Designing a minibinder against phosphoglycolate phosphatase

An arginine on a loop, just ahead of a proline and a phenylalanine, is the most distinctive residue at this site on phosphoglycolate phosphatase from Pseudomonadota. It offers a partner both a positive charge and a long hydrocarbon stem to lean on.

The target sequence is: MSNKAVFFDLDGTLIDTAPDLALSLNILLKKYNQPLVPYAITRNESSNGAKGLVSTGFKKTSDKLIKNFLDIYKTNICVNSRVFPSINNLLVNLNKRNIKWGIITNKPRKFTEPLLSSLDIKIPPDIVICGDDLEKRKPHPMPIIHAMKKLNLSNNNCVYVGDALRDIQAGNSARVKTIAVKYGYIKNTDNPSNWGADIIINRPFNIFDGIKKIGFL

The starting minibinder, 69 residues long, is: MPRFPDLDPNDPDFREMLEQFRARAAVFLAADRDDNPDGPLSPDIIEELAEIALGLYKSYRRRKARRRA

Folding the sequences together gives this model.
């Protein structure tokens, strides 16, 4: 039995979290009598942290606005967030093949835990590493290397799947195979073809075939 | 046959569910058009759209149940 794992980013890869980030930003904007931000804009900024999101709707950001945003998001953690389609079927297929899976996210643990508790994830992850768990986070390879050590894996037996340049950089630096997902939260000024991933896929449905195509299965 | 609850097209919660579906579906439809510019919708995209709709419907039902309680 080979010891293999697939690691995933959370936001924009496994979980469609942008609707609640956009909801939270629009609540903040209303509180300050500011124009609402169109969903398409907020969606594409959803992997870039609270400062990036607040900056889409306010001329100047501040620590107070960022804190207010995060307080609102904490109380709206899973109003409209959903597991992306096909993801639960993917996780079941990995489980049937005795392939471990884990989450490696820059999202802080205080948001990650209640989000995951609120979702219908059919197969629990073998490991969850949050943005504040280690000294370094993506694009540094430390979270991926830590996960491999915890699960007793070599880099040849791991794949990393993500929707941002930092995911592909972290995976490449850890010398694991990488899959970039185009359906995620990607800025209009960014091109996943330039990130150096081993495979690019368009929809969550295609992730399992992407894993097969890179020779992992 | 499965039962469907009473749906009120003027219910703001129902209309929000439809707007959430439209917003999420647009992303997946655009991806299908990039892969399939001239053909009918692929069966796989239809399954993905159905999954989105069912998830949103379950969330709508939970909200309605809480408000009735």
């Amino acid at each position: 039995m080979s010891n293999k794992a697939v690691f995933f980013d959370l936001d924009g890869t496994l979980i469609d979290t942008a609707p609640d980030l956009a909801l939270s930003l629009n609540i903040l904007l209303k509180k300050y009598n500011q124009p609402l931000v169109p969903y398409a804009i907020t969606r594409n900024e959803s992997s870039n942290g609270a400062k990036g999101l607040v900056s889409t709707g306010f001329k100047k950001t501040s620590d107070k606005l960022i804190k207010n945003f995060l307080d609102i998001y904490k109380t709206n953690i899973c109003v409209n967030s959903r597991v992306f389609p096909s993801i639960n079927n993917l996780l079941v297929n990995l489980n049937k093949r005795n392939i471990k899976w884990g989450i490696i996210t820059n999202k802080p643990r205080k948001f990650t835990e209640p989000l995951l508790s609120s979702l219908d994830i059919k197969i629990p992850p073998d490991i969850v590493i949050c943005g504040d768990d280690l000294e370094k986070r993506k694009p540094h390879p430390m979270p991926i290397i830590h996960a491999m050590k915890k699960l007793n894996l070599s880099n040849n037996n791991c794949v990393y799947v993500g929707d941002a340049l930092r995911d592909i950089q972290a995976g490449n630096s850890a010398r694991v195979k990488t899959i970039a997902v185009k359906y995620g939260y990607i800025k209009n000024t960014d091109n996943p073809s330039n990130w150096g991933a081993d495979i690019i896929i368009n929809r969550p449905f295609n992730i399992f075939d992407g894993i097969k195509k890179i020779g992992f299965l | 046959m499965p039962r469907f609850p009473d749906l009120d097209p003027n219910d703001p919660d129902f209309r929000e569910m439809l707007e959430q579906f439209r917003a999420r579906a647009a992303v997946f439809l655009a991806a299908d058009r990039d892969d399939n510019p001239d053909g009918p919708l692929s069966p796989d995209i239809i399954e993905e759209l159905a999954e989105i709709a069912l998830g949103l419907y379950k969330s709508y039902r939970r909200r309605k149940a809480r408000r009735r309680a």

That arginine is the target's R203. Two binder helices face the site, the first carrying R24, V27 and F28, and the second E48, E51 and I52. Every structure and outcome here, and so every statement about binding, is computed rather than measured. Each round makes its replacements in the binder, starting from the best design so far.

What does P5V+F28Y+I45V do? The binder's P5 lies in a loop with no lasting target contact, F28 rests on the target's F84, P85 and P204, and I45, in the second helix, leans on target R203. The trio is predicted to be tolerated, without gain, so the starting design stays. V45 still reaches R203, while Y28 exchanges F84 for R203, which suggests some room for similar side chains.

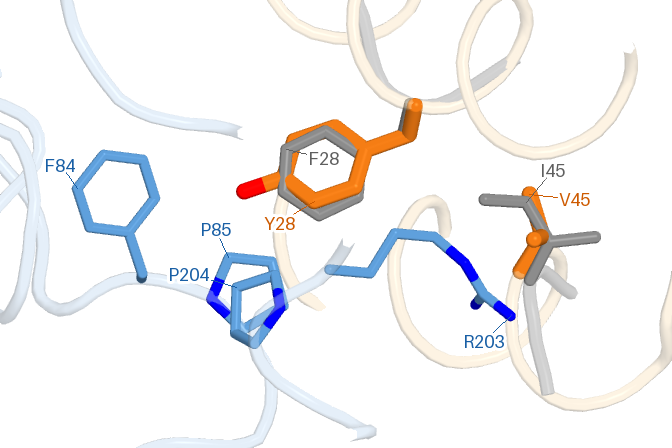
F28Y and I45V near target F84, P85, R203 and P204, with old side chains gray, new ones orange and target residues blue. Dashes in these pictures mark polar contacts in a single prediction; a bond that most other predictions lack is treated as absent in the text.

The binder's V27 lies against the target's R43, so what happens with V27D? It comes out behind in the prediction and is dropped. The variant cannot be placed reliably on the target, leaving no new contacts to read. Perhaps the position needs nonpolar surface more than a charge opposite to the arginine's.

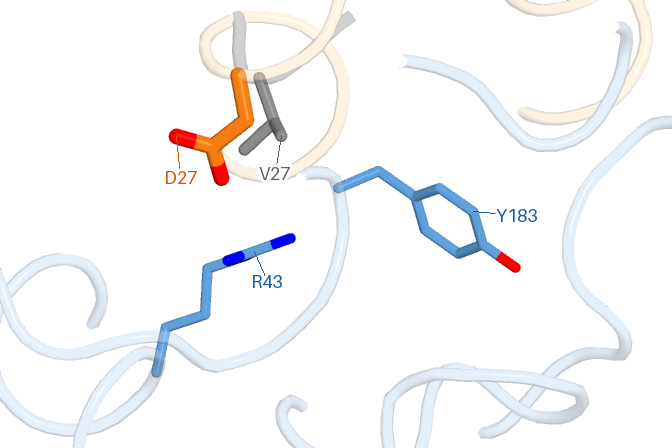
V27D beside target R43 and Y183.

How does D35H+G55E fare, given that D35 in the first helix hydrogen bonds to the target's N202 and G55 in the second just grazes the target's R82? The pair is computed to be unfavorable and is set aside. No dependable arrangement of the complex emerges, and either a lost hydrogen bond or crowding at position 55 could be responsible.

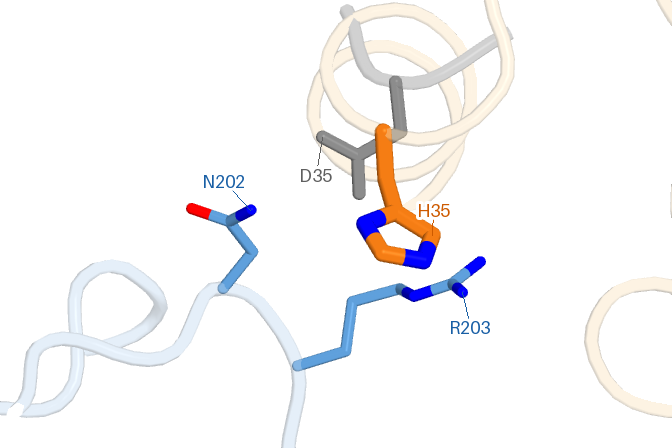
D35H with target N202 and R203.

What follows from R24Y, when the binder's arginine forms a salt bridge with the target's D16, touches P19 and hydrogen bonds to the backbone of N80? The prediction is about level, and R24 stays. The tyrosine hydrogen bonds to target D16 and lies against it and F84. Elsewhere, binder D34 gains a salt bridge to target K182 while binder V27 leaves target R43, among other shifts, so gains and losses may cancel.

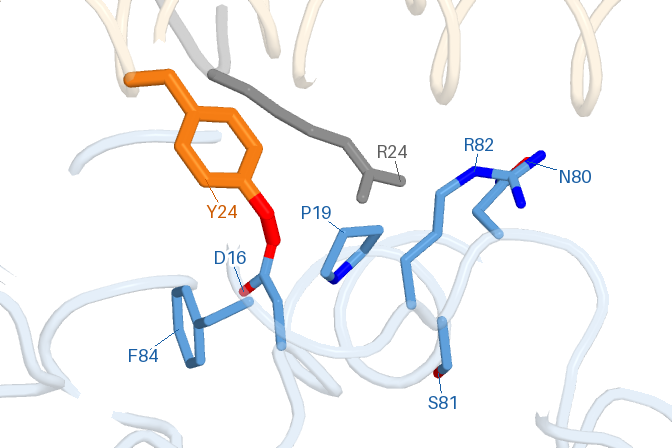
R24Y among target D16, P19, N80 and F84.

In the second helix, D44 touches the target's F205 and S59 only brushes its V79 and R82, so what does D44E+S59N bring? It is predicted to boost binding and becomes the best design so far. E44 keeps the F205 contact, and N59 hydrogen bonds to R82 and the backbone of V79. Binder D32 and D35 also gain contacts with target R203. The longer amide plausibly reaches partners that serine cannot, though neither replacement is tested alone.

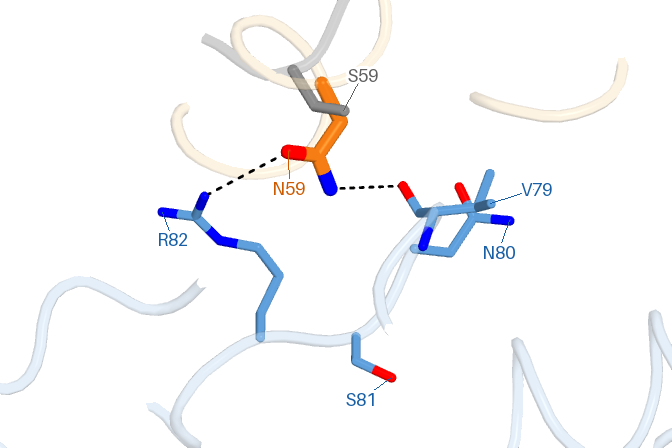
S59N alongside target V79, N80, S81 and R82.

What if N59I then puts a hydrocarbon in place of the amide bonded to target V79 and R82? The replacement is predicted to be tolerated but no better, and N59 is retained. Isoleucine nestles against target N80 and R82, while binder R24 loses its salt bridge to target D16. Nonpolar contact can apparently stand in for the hydrogen bonds at position 59.

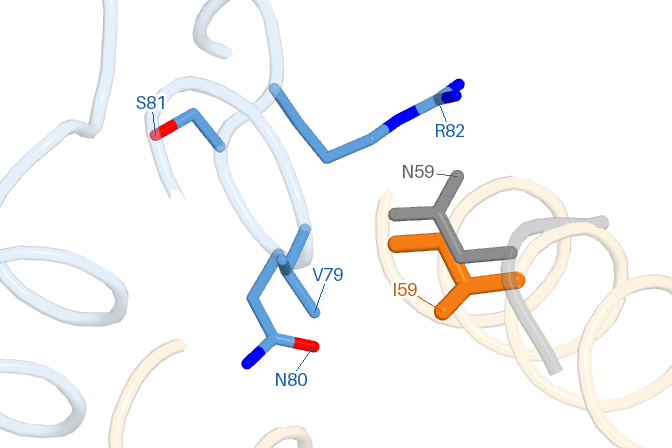
N59I facing target V79, N80, S81 and R82.

Where does R24D+F28H+E48R lead? The binder's R24 pairs with target D16, F28 covers target F84, P85 and P204, and E48 touches P85 and pairs with target R203. The variant is far inferior by the score and is discarded, with no trustworthy placement on the target. Two charge reversals would set like charges together, and histidine is more polar than phenylalanine, but the blame cannot be divided among them.

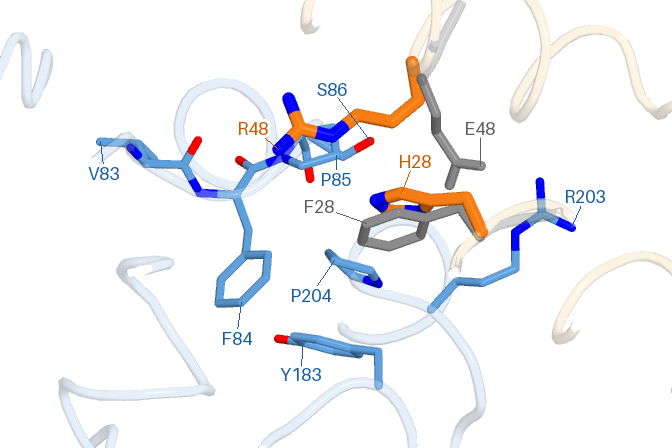
E48R and F28H, laid onto the earlier design's pose, near target F84, P85, R203 and P204.

And A31L, which enlarges a small first-helix residue touching the target's R203? This comes out ahead in the prediction and is carried forward. Leucine keeps R203, extends to target Y183 and makes a backbone hydrogen bond to target N202. The likely benefit is that it fills space between the aromatic ring and the arginine's stem that alanine leaves empty.

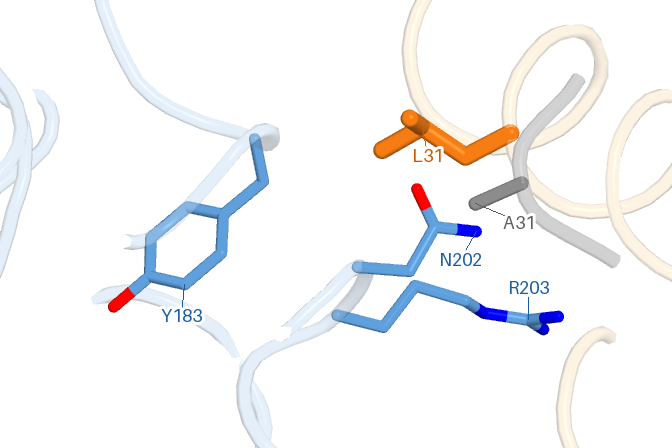
A31L with target Y183, N202 and R203.

What about G55N, which adds a side chain where the binder scarcely meets the target's R82? It is predicted to diminish binding, so glycine remains. The asparagine does settle against R82, and the contacts alone do not explain the loss. There may be too little room for it to sit comfortably.

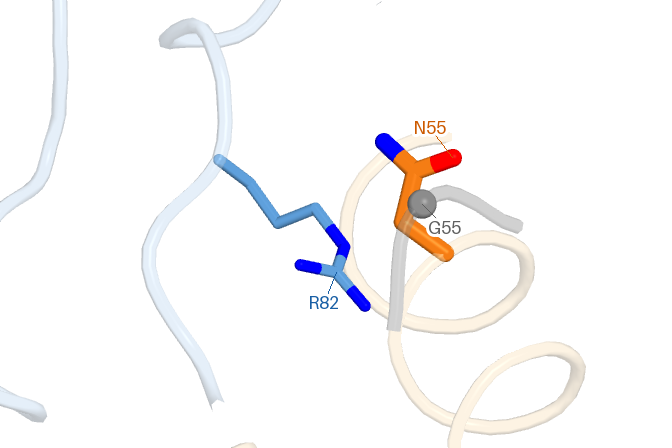
G55N next to target R82.

How does the second helix take E48N+E51Y? Both glutamates touch the target's P85; E48 also meets its F205 and forms the salt bridge with R203, while E51 hydrogen bonds to the backbone of target S86. The pair is predicted to be severely damaging and is not kept. The modelled complex is too uncertain to show new contacts. Removing both carboxylates probably unfastens this helix, although their separate contributions are unknown.

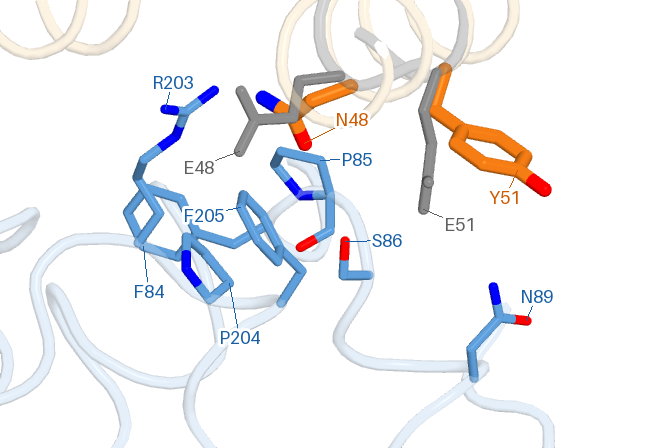
E48N and E51Y, overlaid on the earlier design's pose, with target P85, S86, R203 and F205.

What becomes of R24A+F28Y+L54A? Here the binder's R24 holds target D16, P19 and N80, F28 sits on target F84, P85 and P204, and L54 in the second helix has no regular target partner. The variant comes out far behind in the prediction and is abandoned. Neither alanine keeps hold of the target, while Y28 contacts P85, Y183, R203 and P204. Since F28Y appears in an earlier, neutral combination, suspicion falls on the emptied position 24, or on L54A weakening the binder's own fold.

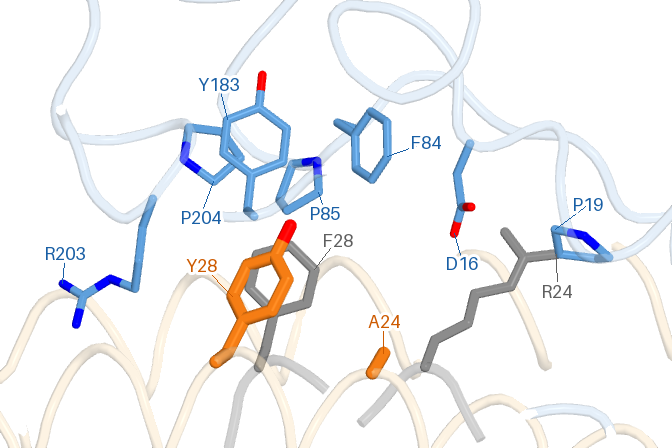
F28Y and R24A amid target D16, P19, P85, Y183, R203 and P204.

What does G55D do, placing an acid where glycine makes only glancing contact with the target's R82? It is inferior by the score, and glycine again stays. Aspartate forms a salt bridge with R82, but binder R24 loses touch with target P19. Every variant with a side chain at 55 has lost ground, which suggests that close approach of the helix matters more than an added contact.

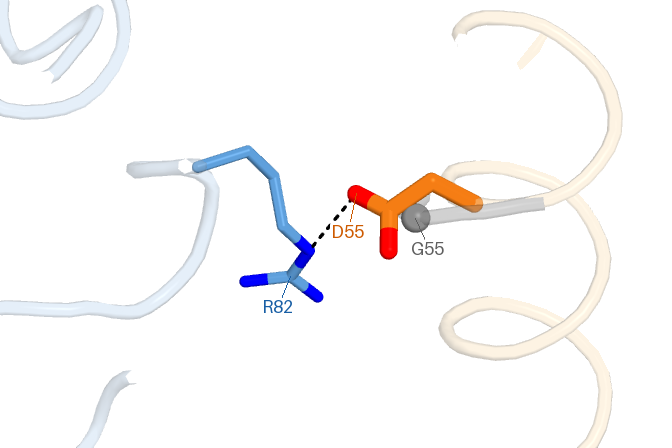
G55D beside target R82.

Does E16D matter, shortening a first-helix glutamate that hardly reaches the target's N80? The computed result is essentially unchanged, and E16 is kept. The binder's new aspartate hydrogen bonds to N80, but such a bond at the edge of an interface may do little more than replace one to water.

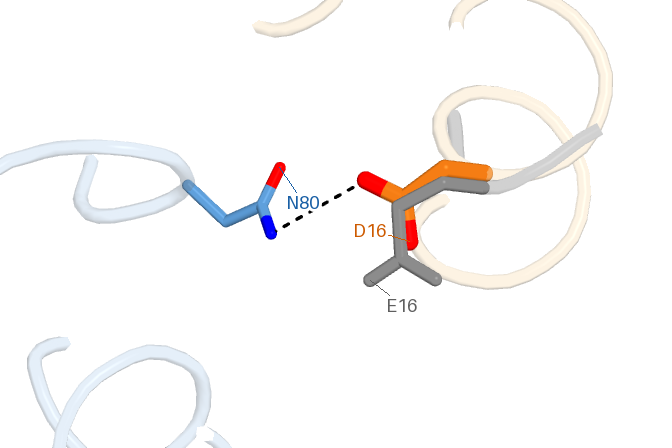
The binder's E16D near target N80.

And the opposite change, D32E, at a first-helix aspartate that both leans on the target's R203 and pairs with its charge? It is predicted to be tolerated, with no advantage, so D32 stays. Glutamate preserves the salt bridge without the close packing, implying that charge counts for more than length here.

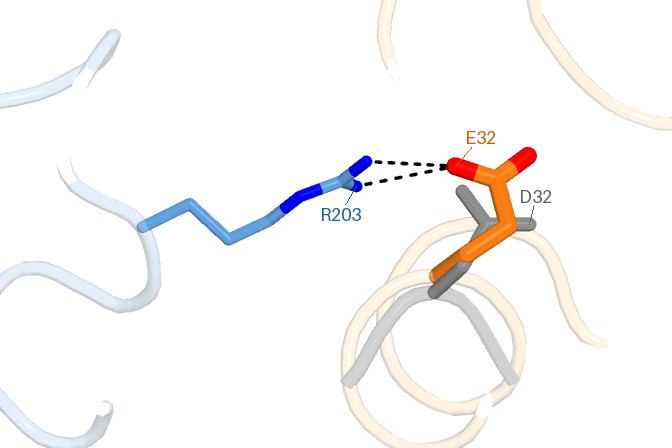
D32E with target R203.

What comes of M17Y, at a first-helix position with no persistent target contact? The replacement is computed to be favorable and joins the best design so far. Tyrosine makes no lasting contact either, so the interface offers no explanation. It might steady the binder's own structure, but that is conjecture.

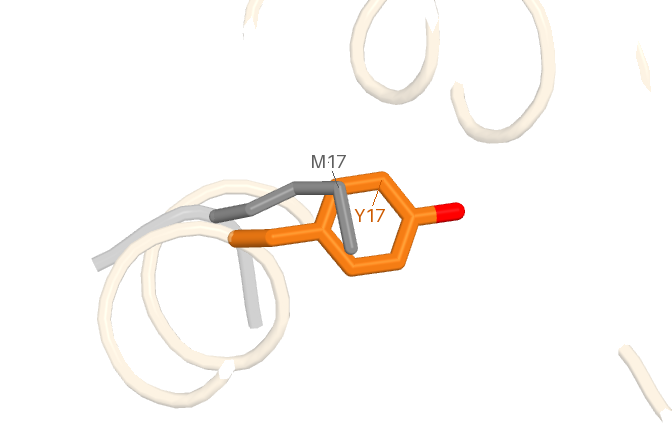
M17Y, with no target residue close enough to be drawn.

How does the first helix respond to Q20I+A23T+R24E? Beforehand, Q20 touches the target's N80, A23 its Y39, and R24 its D16, P19 and N80. The combination is predicted to be advantageous and is adopted. I20 spans target P19, Y39 and N80, and T23 meets Y39 and A40. E24 forms a salt bridge with target R43 and a hydrogen bond with Y39, despite lying near the like charge of target D16. Binder F28 also trades target F84 for Y183 and R203. Isoleucine may cover the surface that arginine vacates while glutamate finds new partners, but the credit belongs to the three together.

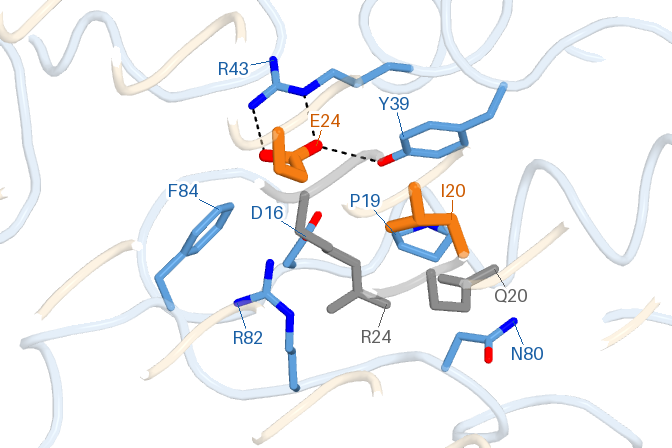
R24E and Q20I among target D16, P19, Y39, R43 and N80.

What does F28Y do by itself, now that the ring lies against the target's P85, Y183, R203 and P204? The two versions are about even by the score, and phenylalanine remains. Tyrosine touches the same residues, so the ring seems to do the work and the hydroxyl to add little.

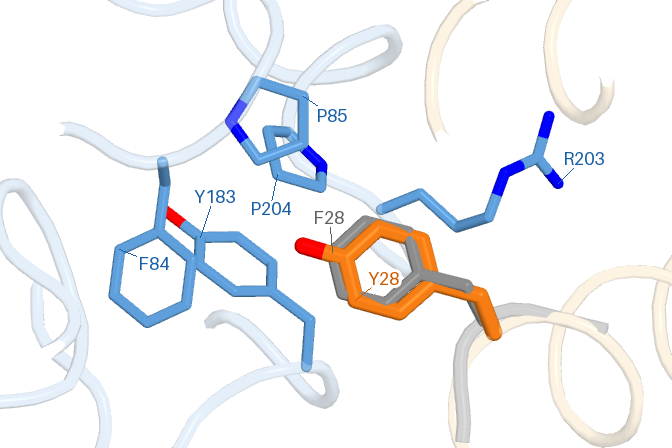
F28Y surrounded by target P85, Y183, R203 and P204.

What happens with E24K, given that the binder's glutamate bonds to target Y39 and R43 but sits close to the acidic target D16? It is predicted to diminish binding, and E24 stays. Lysine pairs with D16 and touches target F84, but the bonds to Y39 and R43 disappear. Binder V27 also leaves R43, and binder I52 and L56 leave target R82, which bonds to binder G55 and N59 instead. In this setting, the new salt bridge apparently fails to repay the lost contacts.

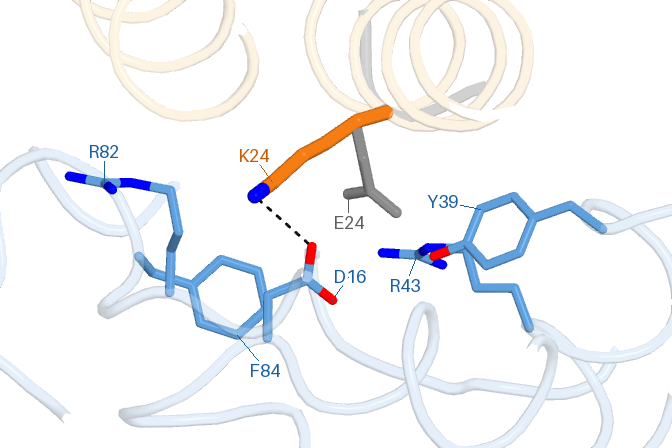
E24K with target D16, Y39, R43 and F84.

The best design overall carries M17Y+Q20I+A23T+R24E+A31L+D44E+N59 in place of S59, and it is far superior to the start by the score, with a confidently modelled interface.

Its sequence is: MPRFPDLDPNDPDFREYLEIFRTEAAVFLALDRDDNPDGPLSPEIIEELAEIALGLYKNYRRRKARRRA

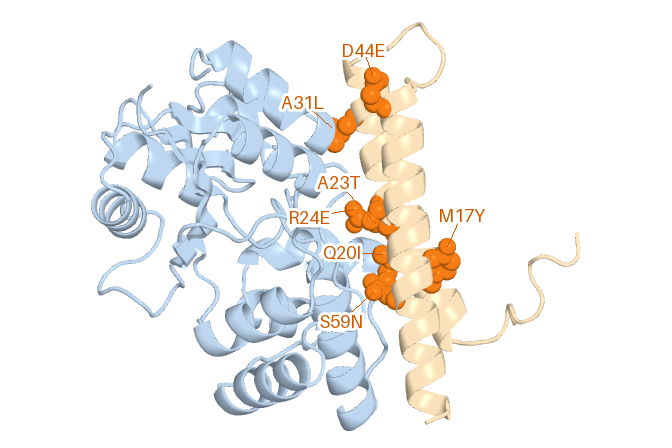
The whole final complex, with the target pale blue, the binder pale orange and side chains that differ from the start as orange spheres.

What, then, does this target want from a binder? At the center, the predictions favor an aromatic ring at binder position 28, either phenylalanine or tyrosine, against target P85, Y183, R203 and P204, with leucine preferred to alanine beside it at 31. Around these they favor acids: binder positions 32 and 48 pair with target R203, E51 bonds to the backbone of target S86, and D35 bonds to target N202. The evidence for 35, 48 and 51 comes only from combined replacements.

Toward the target's P19, Y39 and R43, the favored arrangement is binder I20, T23 and E24 as a set, with valine at 27. Position 24 seems to depend on its neighbors, since arginine and tyrosine serve equally in the starting design, whereas glutamate outdoes lysine alongside I20 and T23. Near target R82, the predictions favor glycine at binder position 55 and accept asparagine or isoleucine at 59. They also prefer tyrosine at 17, for no reason visible at the interface.

The changes to avoid, by these predictions, are aspartate at 27, asparagine or an acid at 55, and combinations that strip the negative charge from 48 or cut 24 and 54 down to alanine. A nearby opposite charge on the target is not reason enough for a replacement, because a new salt bridge can accompany weaker predicted binding when the surrounding fit suffers.